# Side-chain changes in a minibinder against a Lar family protein

The target was a Lar family restriction alleviation protein from Actinomycetota, possibly a single domain of it. Its site combined short stretches of strand with several loops, presenting both acidic and basic side chains to two helices of a 70-residue minibinder.

Target sequence: MGIGSATPSAFDAECELCEAAKTTEWFFEDDVCWVAECEACGTPMVVWKRHDPNPPEEIRAVLLDRLDEAVTAYYRYEHRVDENMRSIPTHYHAHARPRGAFYGHGQRRA

Starting binder: VDFSRYSAEEQEMIAMRLRDMAMMLQAMRDYLEEYGGGSSESVRAYRRVLEMMAELAKLRRSFYEYRNAQ

Here is the predicted structure of the unmutated complex.
């Protein structure tokens, strides 16, 4: 996998989050991050465009703002931020999980 | 699974139901992580939920890959 000269971000060809295949709906993308429906769990997640577990605080705040905007625009539930990276601890990502009781279907707007 | 058997409307319903199931399993995982307590029963339940999440994710990936290729 090549790395462009205009993108100084760390990259790992073996990382699914670096690959960033658009298999599900993507809600937002810029040169810093992308926000999409998580393939595994269906909740929205924000992914930093750098193979690094620890964004600087300024970047983390931006990532979480983009996540909040997406979950508010496209989902119906009140959310909490989940930064537990579980199976991919090397590449920062976060989910917006339902807060409180979960009642099944209909949590996605539209 | 042969997704071509389903109409576009049926495929949309399948996508929605699979997403709802994925979110439900994730909620079960969250519950067990917070309240499971570490008993052998809760550890087995947690492991089973993780296995079901992984299997469902494979199905959802196959489904979206099929739809994206149409």
């Amino acid at each position: 996998m090549g790395i462009g000269s205009a993108t100084p971000s760390a990259f790992d060809a073996e990382c699914e989050l670096c690959e960033a295949a658009k298999t599900t709906e993507w809600f937002f993308e810029d040169d810093v991050c992308w926000v999409a429906e998580c393939e595994a769990c269906g909740t929205p997640m924000v992914v930093w465009k750098r193979h690094d577990p620890n964004p600087p605080e300024e970047i983390r705040a931006v990532l979480l703002d983009r996540l909040d905007e997406a979950v508010t625009a496209y989902y119906r539930y009140e959310h909490r931020v989940d930064e537990n990276m579980r199976s991919i601890p090397t590449h920062y990502h976060a989910h917006a999980r339902p807060r409180g009781a979960f009642y099944g279907h209909g949590q996605r707007r539209a | 699974v042969d997704f071509s058997r389903y109409s576009a409307e049926e495929q949309e319903m399948i996508a929605m139901r699979l997403r709802d199931m994925a979110m439900m399993l994730q909620a079960m995982r969250d519950y067990l992580e917070e309240y499971g307590g570490g008993s052998s029963e809760s550890v087995r339940a947690y492991r089973r939920v993780l296995e079901m999440m992984a299997e469902l994710a494979k199905l959802r990936r196959s489904f979206y890959e099929y739809r994206n290729a149409q």

Nothing was measured in the lab: the structures were predicted, and each effect was judged from the computed interface. Every mutant was built on the current lead, initially the starting binder.

## F63L

Binder F63, on helix 2, had no consistent target contact. After F63L, the binder was predicted to hold the target more tightly, and this mutant became the current lead. Leucine made no lasting contact either, but binder A57 now met target E39, and binder Y64 hydrogen-bonded to the target's T24 backbone. The helix may have settled differently.

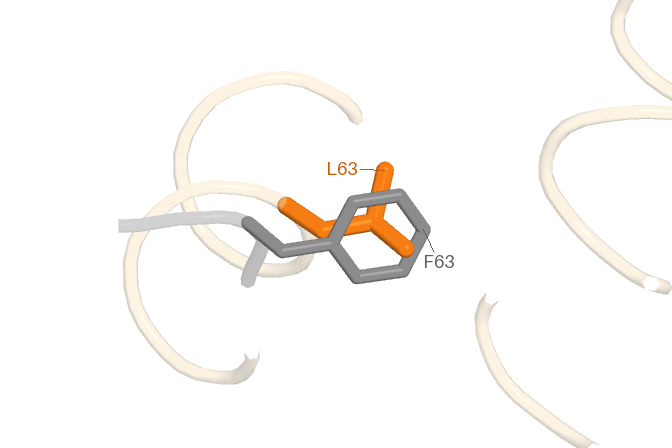
F63L, with no target residue near enough to draw; close-ups show old side chains gray, new ones orange and target residues blue. The close-ups each come from a single predicted structure, whose polar contacts are dashed; some don't hold up in repeat predictions, and the text doesn't count them.

## R60N

Binder R60, on helix 2, formed a salt bridge with target E37 and hydrogen bonds to the C38 and E39 backbone. With asparagine, predicted recognition deteriorated sharply. No reliable pose emerged, probably because a short, neutral side chain could not replace those interactions.

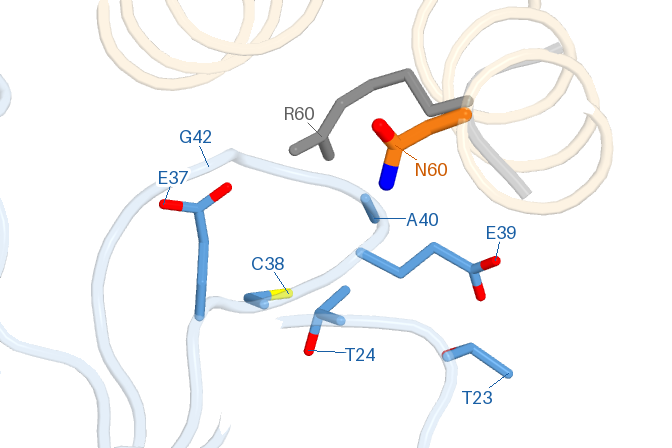
R60N laid onto the earlier pose, beside target E37, C38 and E39.

## Y64R

Binder Y64 lay against target T23 and T24, hydrogen-bonding to the latter's backbone. In the Y64R mutant, modelled binding was much weaker than in the current lead. Arginine kept only T23, and binder M23 and A57 lost some contacts, suggesting that the ring helped seat both helices.

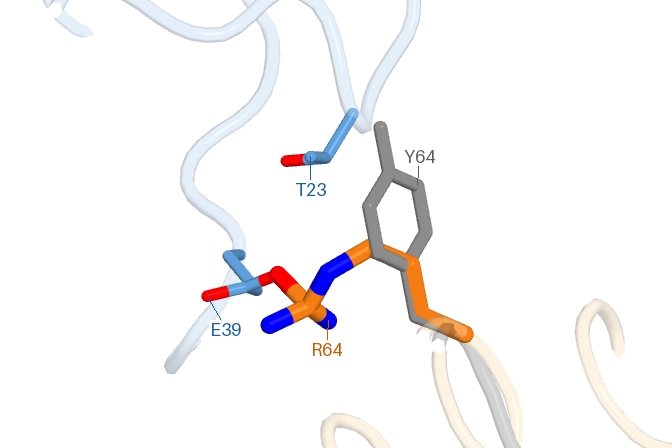
Y64R near target T23 and E39, with the old binder laid onto the new pose.

## M23Y

Binder M23, on helix 1, nestled among target G42, T43, Y77, F102 and Q107, its backbone hydrogen-bonded to that of C41. After M23Y, the predicted hold was far looser. The binder could not be placed confidently; a rigid ring was probably too bulky here.

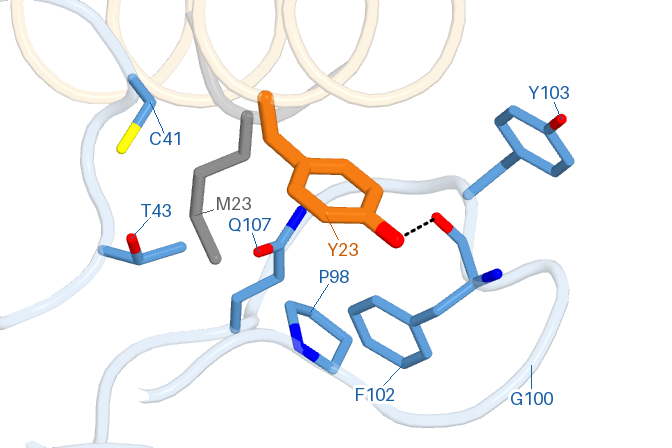
M23Y among target C41, T43, F102 and Q107.

## E33Q

Binder E33, on helix 1, paired with target R86. Once it became glutamine, computed recognition fell steeply, leaving no dependable pose. Since glutamine is similar in size, the lost charge was the likely cause.

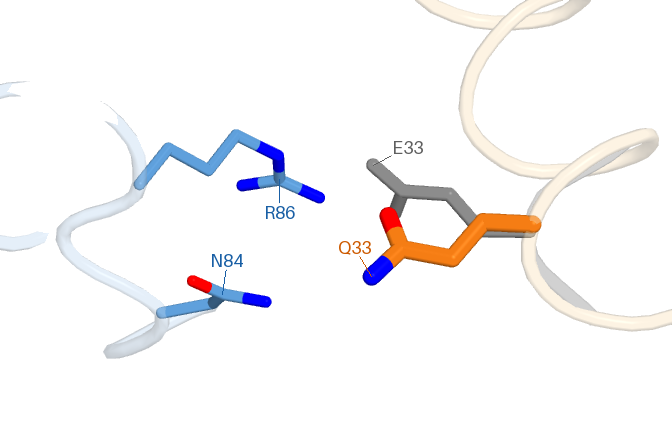
E33Q superposed on the earlier pose, near target N84 and R86.

## A27L

Binder A27, on helix 1, touched target F102. In the A27L mutant, predicted binding was about as strong as in the current lead, which kept alanine. Leucine also touched F102, while binder A57 lost target A40. The extra bulk apparently added little.

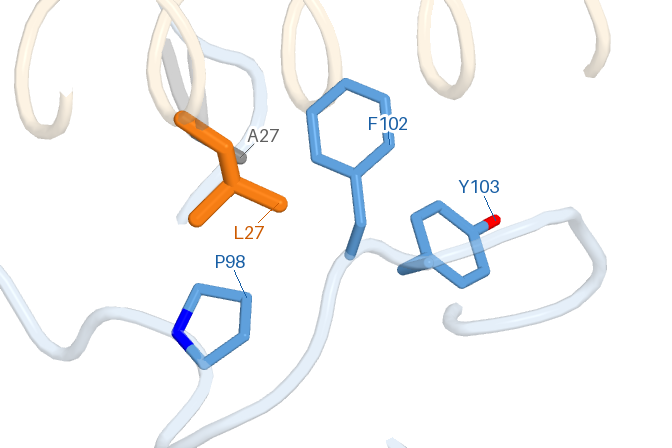
A27L beside target P98, F102 and Y103.

## R60K

Binder R60 tied together target E37, C38 and E39. After R60K, the modelled grip was much looser. Lysine rested on E39 and bonded to its backbone but missed E37 and C38, and several contacts elsewhere shifted. Charge alone seemed insufficient without arginine's branched array of hydrogen-bond donors.

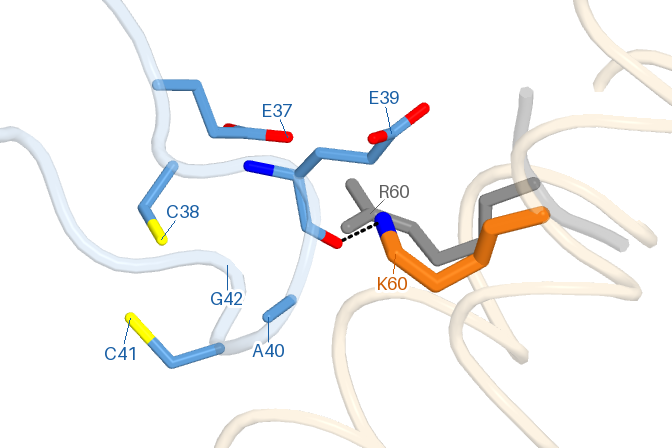
R60K with target E37, C38 and E39.

## M23K

Binder M23 filled the niche around target G42, T43 and Y77. With lysine there, predicted recognition worsened greatly, and the pose became uncertain. Lysine is as flexible as methionine, so the cost probably lay in burying a charge.

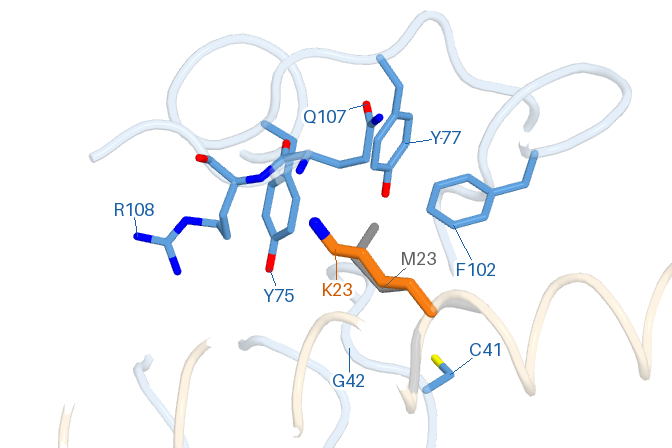
M23K laid onto the earlier pose, among target C41, G42, Y77 and Q107.

## R61D

Binder R61, on helix 2, leaned on target T23 and formed a salt bridge with E39. In the R61D mutant, computed binding was far weaker. No convincing pose remained, plausibly because aspartate turned attraction to E39 into repulsion.

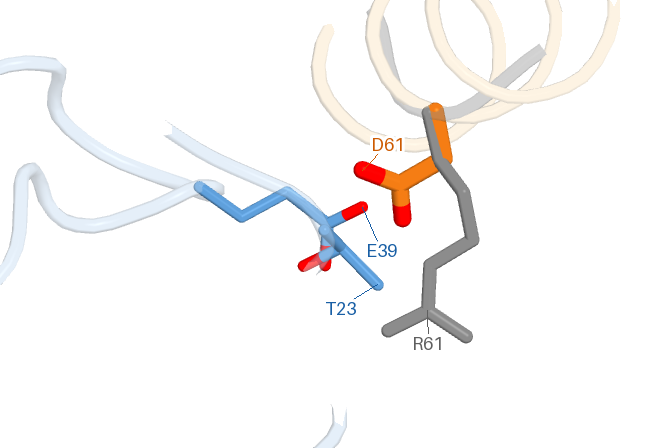
R61D superposed on the earlier pose, facing target T23 and E39.

## M53L

Binder M53, on helix 2, grazed target A40 and C41. After M53L, the binder was predicted to hold on more loosely. Leucine brushed only A40, although binder A27 gained target Y103. Methionine's longer reach may have mattered, but such faint contacts explained little.

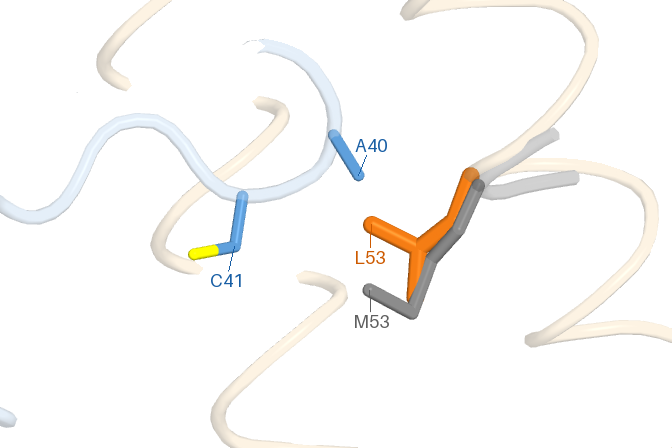
M53L next to target A40 and C41.

## E65L

Binder E65, on helix 2, had no regular partner on the target. With leucine, predicted recognition improved greatly, and E65L joined F63L in the current lead. Leucine only skimmed target K22 and T23, but neighbouring binder Y64 gained contact with target E25. Removing a negative charge may have eased the approach to that glutamate.

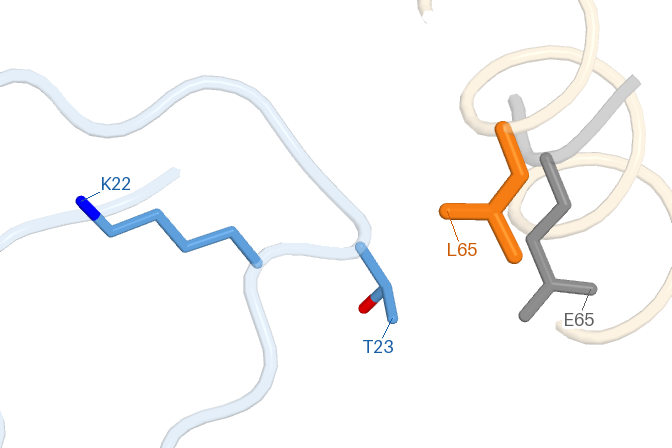
E65L beside target K22 and T23.

## D30Y

Binder D30, on helix 1, formed salt bridges with target R80 and R86, close to the like-charged D82. In the D30Y mutant, modelled binding was weaker than in the current lead. Tyrosine touched R80 and hydrogen-bonded to D82, R86 and R97, which apparently did not repay the lost salt bridges.

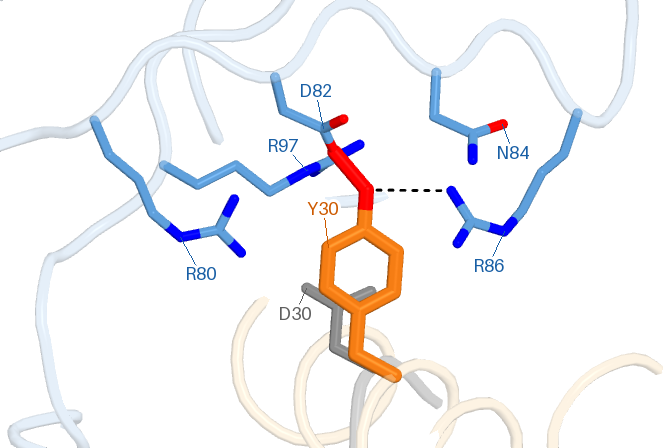
D30Y among target R80, D82, R86 and R97.

## A57Y

Binder A57, on helix 2, sat against target E39 and A40. After A57Y, the computed hold was far looser, with no trustworthy pose. The helix probably ran too close to this loop to admit a ring.

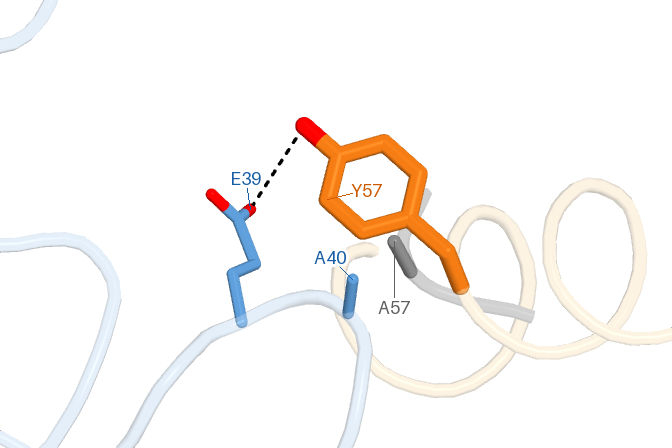
A57Y with target E39 and A40.

## R61F

Binder R61 still touched target T23 and paired with E39. With phenylalanine, predicted recognition deteriorated severely, and placement was unreliable. Since a neutral ring failed as aspartate had, losing the salt bridge seemed a likelier common cause than repulsion.

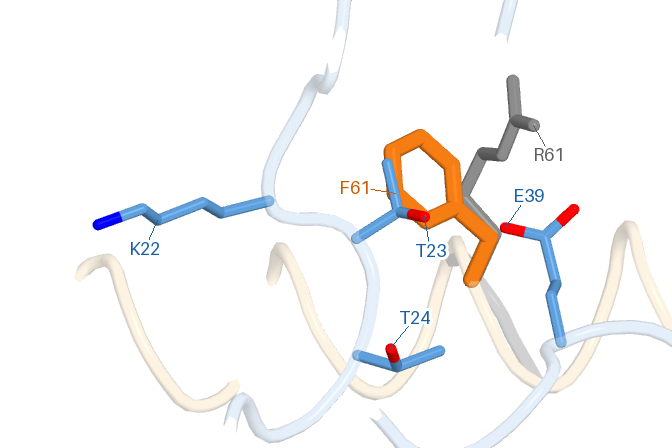
R61F laid onto the earlier pose, near target T23 and E39.

## M23A

Binder M23 now contacted target G42, T43, Y75, Y77 and Q107, retaining its backbone bond to C41. In the M23A mutant, predicted binding was much weaker, and no clear pose emerged. Alanine could in principle keep the backbone bond, so the side chain's packing was probably essential.

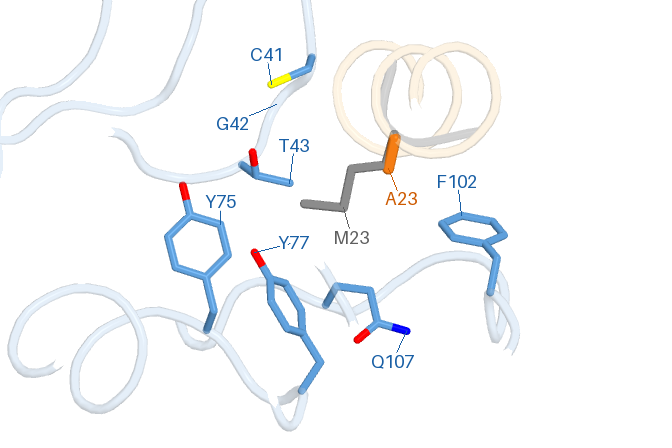
M23A superposed on the earlier pose, among target C41, T43, Y75 and Y77.

## D30E

Binder D30 bridged target R80 and R86. After D30E, the binder was predicted to hold on more tightly, and the change was carried forward. Glutamate paired with R80 and R97, still near D82, while binder E33 added packing against target R86. The extra methylene likely let the two acids share out the arginines, outweighing some packing lost at binder M23 and A57.

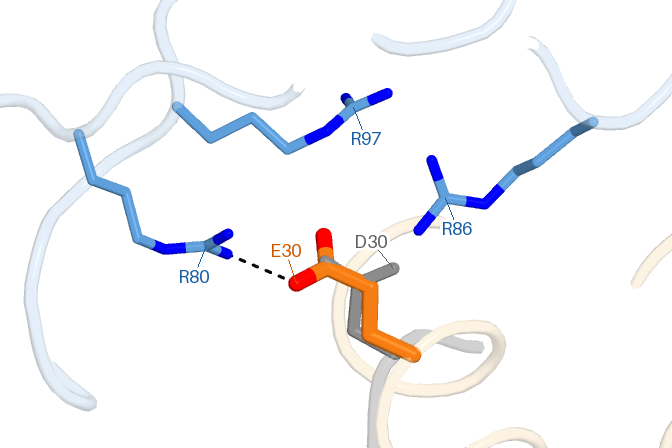
D30E with target R80, R86 and R97.

## M24Q

Binder M24, on helix 1, had touched target F102 at the start but had no persistent contact in the current lead. With glutamine, modelled recognition declined sharply. Glutamine found no stable partner either, and the pose shifted. The contacts did not explain this; perhaps methionine supported the binder's own fold.

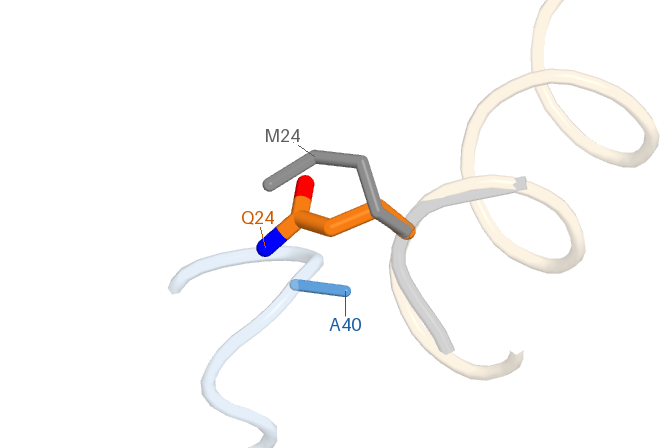
M24Q near target A40, with the old binder laid onto the new pose.

## The resulting design and the target's preferences

The best design overall was F63L+E65L+D30E, with a confidently modelled interface and far better predicted binding than the start.

Final binder: VDFSRYSAEEQEMIAMRLRDMAMMLQAMREYLEEYGGGSSESVRAYRRVLEMMAELAKLRRSLYLYRNAQ

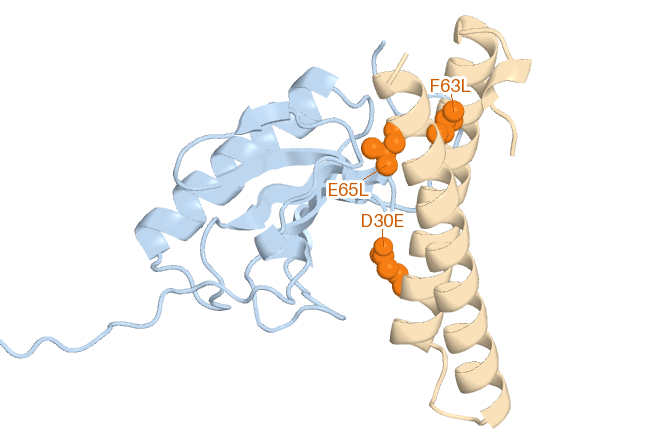
The final complex, target pale blue and binder pale orange, with the side chains changed by F63L+E65L+D30E as orange spheres.

On binder helix 1, the predictions favored methionine at 23, fitted against target G42, T43, Y75 and Q107, and acids facing the target's R80, R86 and R97. Glutamate did best at both 30 and 33. Binder R19, D20, A22, Q26 and R29 also lined the interface but went untested.

On helix 2, they favored arginines at 60 and 61 for target E37 and E39, a small residue at 57, and tyrosine at 64 along the target's T23 to E25 loop. Positions with little direct contact mattered too, with leucine preferred at 63 and 65 and methionine at 24 and 53.

The predictions argued against an aromatic, charged or tiny replacement for binder M23, a ring at 57, arginine at 64, and any loss of charge at 30, 33, 60 or 61. At 60, even lysine was a poor substitute for arginine.